Interviewer: The target is a DUF35 domain-containing protein from Alphaproteobacteria.

Target sequence: MIDIPRPPDNDINRPHWEAAAQGKLLVQRCASCGNTRFPAMSACPRCHSAESSWIECGGRGTIESFCIFHKAYWPGLKAAIPYTVLQVALPEGLSIITNLAGMSGHAPRIGATVEAVFEKVADDLVLVRFKELPEEDLAHEN

Starting binder sequence: GRVTVRLKSGELVTIHLDLSRDRYFPAYVDFFPVLIIRREGNRLYVYDVDDDEPVVVDEDDLEQ

Predicted structure:
Amino acid sequence: MIDIPRPPDNDINRPHWEAAAQGKLLVQRCASCGNTRFPAMSACPRCHSAESSWIECGGRGTIESFCIFHKAYWPGLKAAIPYTVLQVALPEGLSIITNLAGMSGHAPRIGATVEAVFEKVADDLVLVRFKELPEEDLAHEN
Amino acid sequence: GRVTVRLKSGELVTIHLDLSRDRYFPAYVDFFPVLIIRREGNRLYVYDVDDDEPVVVDEDDLEQ
């Protein structure tokens, strides 16, 4: 019997997971050079500083790239095939990689604006995923 | 550029990259890396976590 994969109990990304459970997208920012990153690392990949903080992102981004998978890497994915993984550029200066909301498998529009959604995938785990914003919602913001 | 790649397992993955920017795209399902796409020279190397060898795609075979 294979369980659904989970992050480790002592995951360096624990602030990210806790914030996601509260509907907030947190990423790491280097205290020395300002480089933003996710997943978290104990040292900055740009300047190697060990000093960092967590910052809250606004939750909107732009689709840069994607993959549509017709493969289930574990049994729980069999019902989700096909599913789309996005690379989303955030205005905070990083790209984040995650699924379309609902494990949807459609081909999105490159350059489309997306918004973070927070999806409960287990009793104790909420993941950040993205959905395209409808054109009408963007127009109403004025 | 867009391409559909047949993995060694026989399953398909459709990949759409911004070739002007990306030389490395580690695809995650949620937070588990499953596929790494690396661009080197005129080729894409598609590494499935389940495979020993990459699938190699010539950039001339990419559309747009």

Designer: All structures here, and all verdicts on whether binding rises, falls or holds, are computed rather than measured.

Interviewer: What does V29D+V34L do to the binder? Its V29 touches target W74, L77 and Y83, and V34 touches F69 and Y73.

Designer: It ranks far lower than the start. D29 only grazes target I97, while L34 leaves F69 and meets Y73 and W74. A charge probably suits this hydrophobic patch poorly, though either substitution could be responsible.

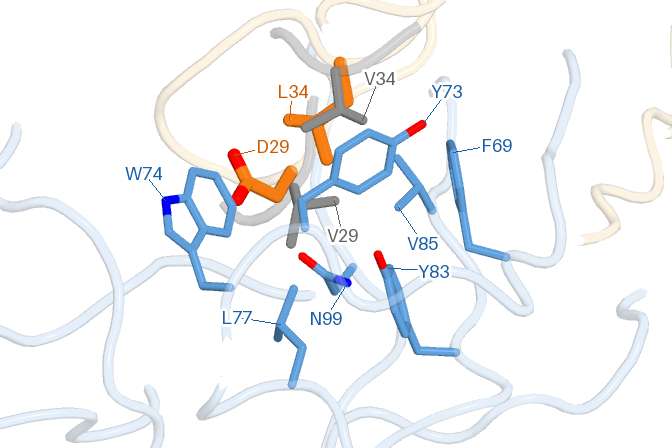
V29D+V34L near target F69, Y73, W74, L77 and Y83, with old side chains gray, new ones orange and target residues blue. These views use one predicted model apiece and draw its polar contacts as dashes; the description keeps to bonds found in a majority of the models.

Interviewer: And Y28F+D30P+V34P? Besides the V34 contacts, Y28 meets target I97, while D30 touches L127, hydrogen-bonds to N99 and forms a salt bridge with R129.

Designer: It is predicted to bind worse. F28 keeps I97, but P30 loses the aspartate's partners and P34 retains only Y73. Proline has no backbone NH and may distort the loop or strand.

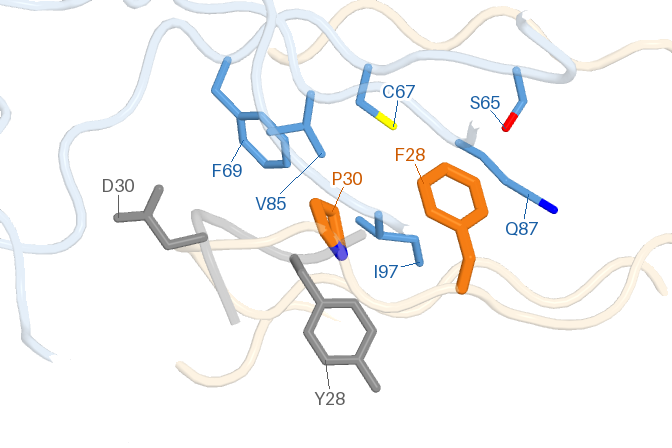
Y28F+D30P near target F69, V85 and I97, with the old binder laid onto the new pose.

Interviewer: What about L7V+D30E+V34P? Positions 30 and 34 change again, along with L7, which grazes target K71 and Y73.

Designer: Predicted affinity is far lower, and the binder has no reliable placement. Keeping the negative charge at 30 is not enough in this combination.

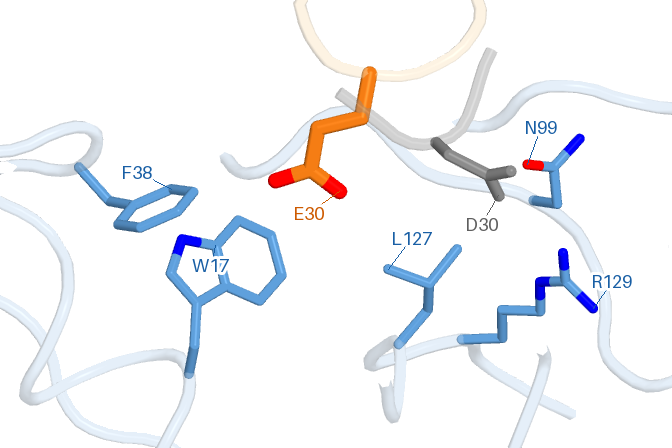
D30E near target N99, L127 and R129.

Interviewer: Take L7P+Y28F+L35V. Here the binder's L35, which rests against target F69, changes with L7 and Y28.

Designer: This design is far inferior by the score. F28 and V35 keep their partners, and P7 makes no stable contact. The interface changes explain little; proline may disrupt the binder's first strand.

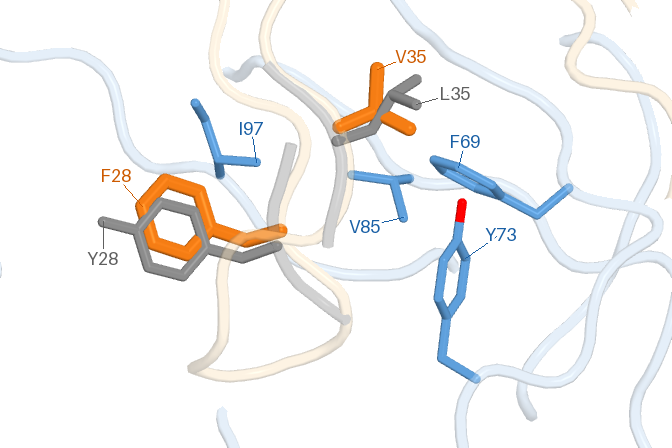
Y28F+L35V near target F69, Y73, V85 and I97.

Interviewer: How does E11Q+V34A fare? E11 lies against target H70 and K71, and V34 against F69 and Y73.

Designer: It is expected to be a much weaker binder, with no dependable pose. Removing a negative charge beside K71 or shrinking the valine could each matter.

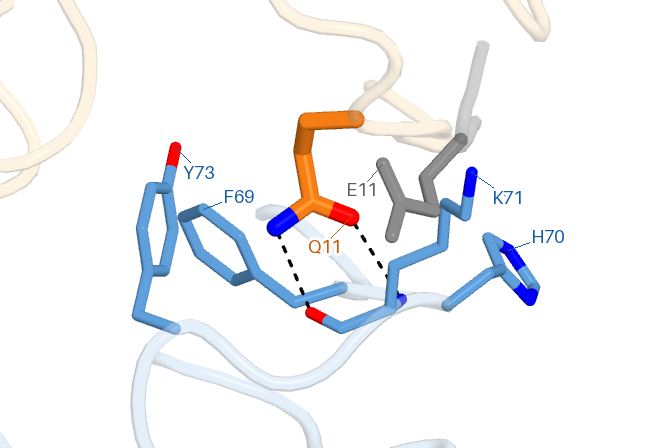
E11Q near target H70 and K71.

Interviewer: And F31R+D48A? F31 touches target R6, P7, W17 and L127. D48 forms a salt bridge with K71 and hydrogen-bonds to Y73.

Designer: It ranks far lower, and its position is uncertain. Arginine may be repelled by target R6, and alanine cannot make the salt bridge.

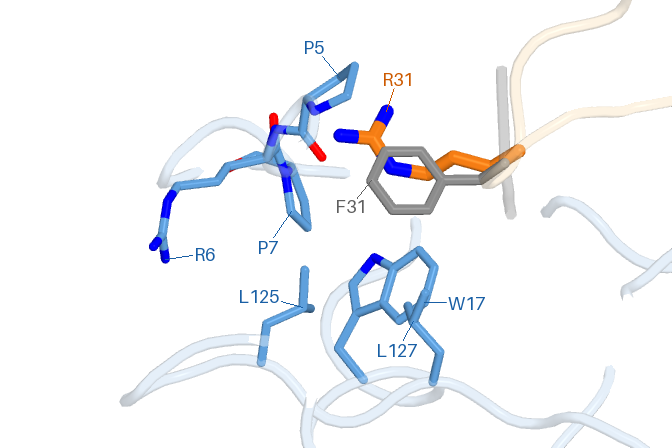
F31R near target R6, P7, W17 and L127.

Interviewer: What happens with T14N+H16N+D18E? T14 and H16 pair backbones with target I68 and F66, H16 also touches I110, and D18's backbone bonds to S65.

Designer: Predicted affinity is about the same, so the start remains the running best. Those contacts survive, and N14 adds a hydrogen bond to target H70. Backbone pairing between strands probably leaves some freedom in the side chains.

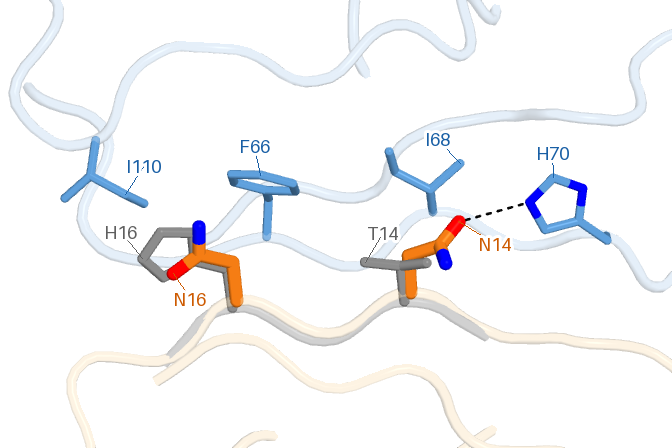
H16N+T14N beside target F66, I68, H70 and I110.

Interviewer: What of L7Y+H16Q+L35D? L7 skims target K71 and Y73, H16 meets F66 and I110, and L35 meets F69.

Designer: It is predicted to bind far worse, without a trustworthy pose. I suspect the aspartate, since burying a charge against target F69 would be costly, but it is not tested alone.

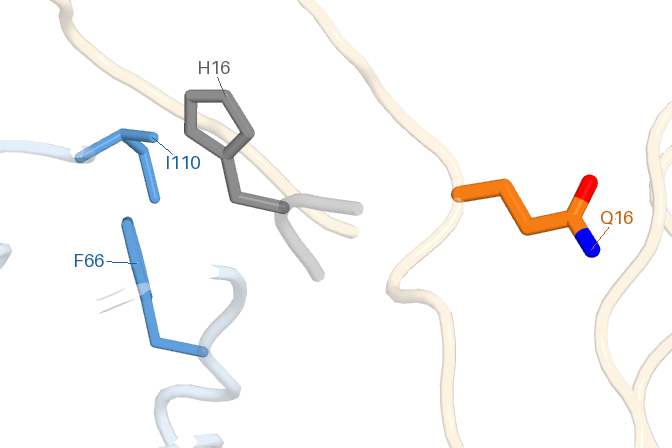
H16Q near target F66 and I110, with the variant laid onto the earlier pose.

Interviewer: And L7Y+D30A+F32Y? Alongside peripheral L7 and salt-bridging D30, this changes F32, which touches target P5, R6 and W74.

Designer: It is far inferior by the score, and no clear complex emerges. Alanine cannot pair with target R129, but the cause is unresolved. Every design altering L7 has ranked far lower, so it may support the binder's fold.

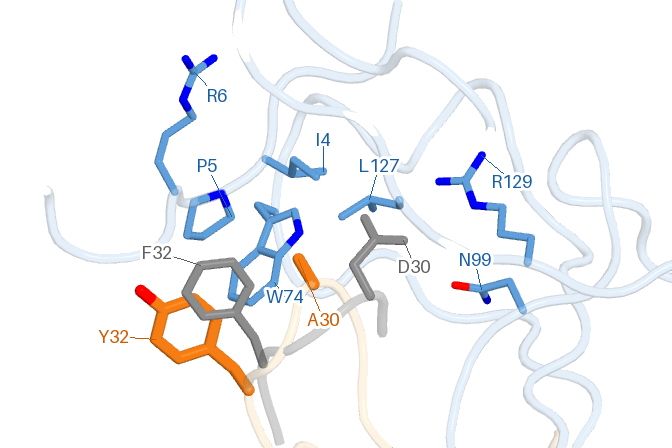
D30A+F32Y near target P5, R6, W74, N99 and R129.

Interviewer: How about L17E+R21W? L17 just brushes target S65, and R21 forms a salt bridge with E64.

Designer: Predicted affinity is much lower, with the placement in doubt. Tryptophan cannot replace the salt bridge, and glutamate may unsettle the strand that pairs with the target.

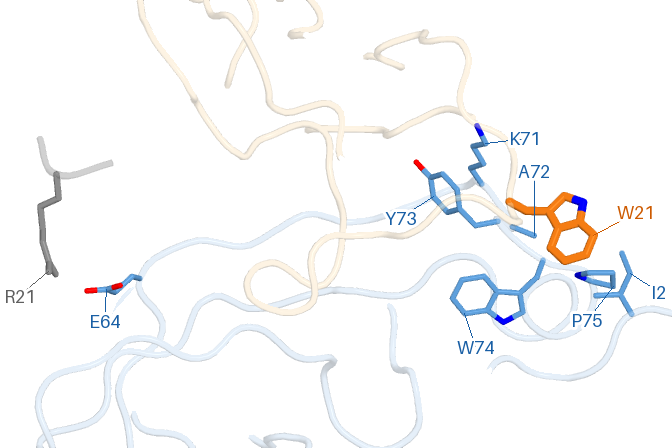
R21W with target E64, Y73 and W74, the variant laid onto the earlier pose.

Interviewer: What does Y28A+F32Y do? Y28 sits against target I97, and F32 against P5, R6 and W74.

Designer: It ranks higher and becomes the running best. Y32 keeps those contacts and adds a hydrogen bond to target R6's backbone, while A28 only skims V85, I97 and N99. The new bond may help, as may the reduced bulk. F32Y also appeared in a far inferior design, so its companions matter.

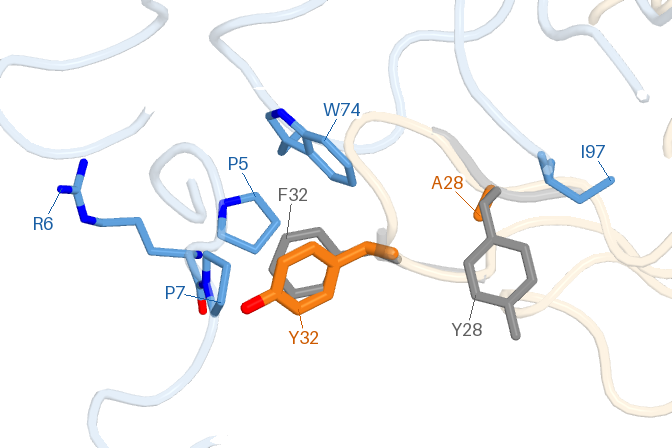
F32Y+Y28A near target P5, R6, W74 and I97.

Interviewer: From there, what about T14W+H16W+Y32L? T14 and H16 pair with target I68 and F66, and Y32 bonds to R6.

Designer: It is expected to be a far weaker binder and has no settled pose. Leucine loses both the ring and the hydroxyl, and the tryptophans may crowd the paired strands.

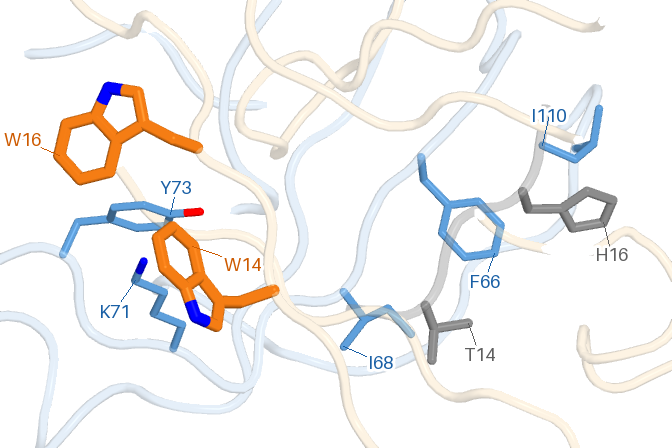
T14W+H16W near target F66, I68 and I110, with the variant laid onto the earlier pose.

Interviewer: And E11R+P26D+F31L? E11 meets target H70 and K71, P26 meets I97, and F31 now touches W17, F38, T98, L127 and V128.

Designer: It ranks far below the running best, and the docking is unreliable. A positive charge beside K71 and a negative one against hydrophobic I97 are both plausible liabilities.

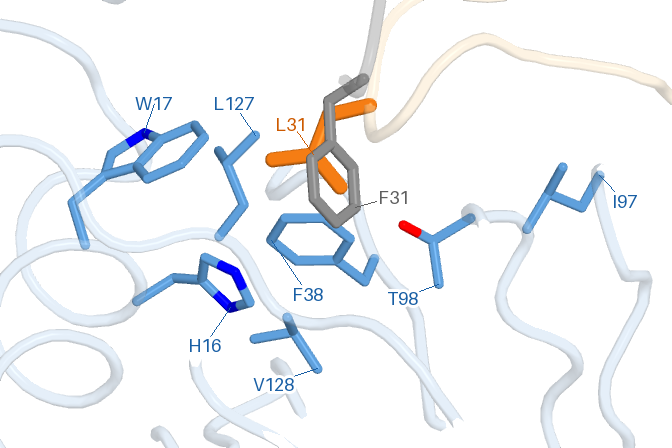
F31L near target W17, F38, T98, L127 and V128.

Interviewer: What about Y32H+D50N? Y32 touches target P5, R6 and W74, while D50 touches Y73 and forms a salt bridge with K71.

Designer: It is superior by the score and is carried forward as the running best. H32 lies against P5 and W74 and bonds to P5's backbone. N50 hydrogen-bonds to K71, so that charge appears dispensable. A smaller polar ring may fit better at 32, but the credit cannot be divided.

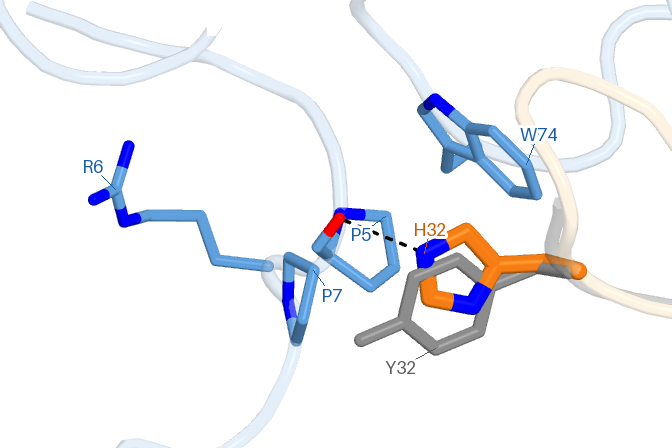
Y32H near target P5, R6 and W74.

Interviewer: And H32L+D48F? H32 holds target P5 and W74, and D48 engages K71 and Y73.

Designer: It is predicted to bind much worse, with no convincing placement. Neither new side chain can hydrogen-bond, which probably matters at these sites.

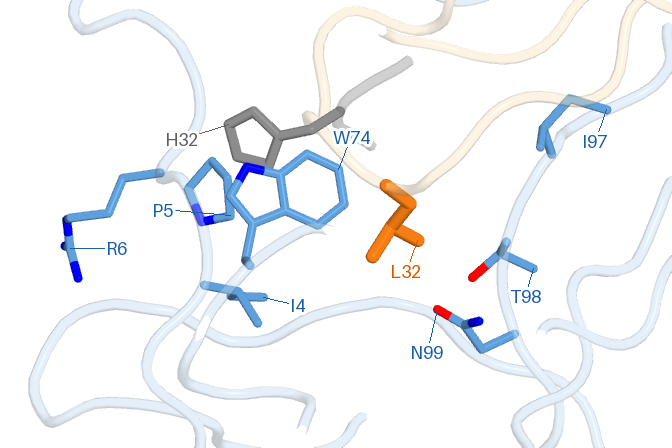
H32L near target P5, R6 and W74.

Interviewer: How does H16Y+D30N+F31E fare? H16 meets target F66, and D30 engages I4, N99, L127 and R129. F31 sits among W17, F38, I96, T98, L127 and V128.

Designer: Predicted affinity is higher, making this the running best. Y16 keeps the backbone pairing and touches F66 and I110. N30 bonds to target P5's backbone and touches P7, while E31 meets P7, P8 and F38. The loop seems to shift toward the target's N-terminal segment, which may make up for the lost salt bridge and aromatic contacts, though no substitution is isolated.

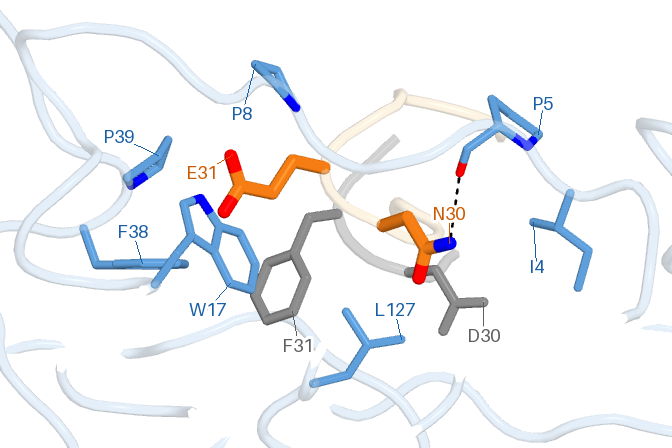
F31E+D30N near target P5, P8, W17 and F38.

Interviewer: Which design is best overall?

Designer: That one, carrying H16Y+Y28A+D30N+F31E+F32H+D50N. It ranks far higher than the start, and its predicted interface is confident.

Final sequence: GRVTVRLKSGELVTIYLDLSRDRYFPAAVNEHPVLIIRREGNRLYVYDVNDDEPVVVDEDDLEQ

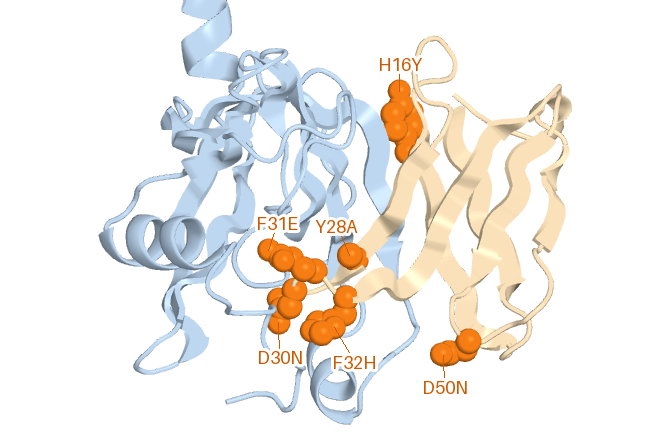
The final complex, with the target pale blue, the binder pale orange and side chains that differ from the start as orange spheres.

Interviewer: What does this target want from a binder?

Designer: The predictions favor a strand that pairs binder positions 12, 14 and 16 with the backbone of target H70, I68 and F66. Beside it, hydrophobic V13, I15, F25, P26, V29, V34 and L35 cover target C67, F69, Y73, W74 and I97. Charged partners sit at the edges, with binder R21 opposite target E64, and E11 and D48 by K71.

The predictions also favor a hydrogen-bonding ring at binder position 32, against target P5 and W74. Alanine at 28, asparagine at 50 and the polar N30 and E31 with Y16 all appear in improved combinations.

Since every design changes several positions, the warnings are inferences. Avoid aspartate against the hydrophobic surface, arginine near target R6 or K71, new prolines in strands, leucine at 32, and replacing the binder's L7, V34 or D48.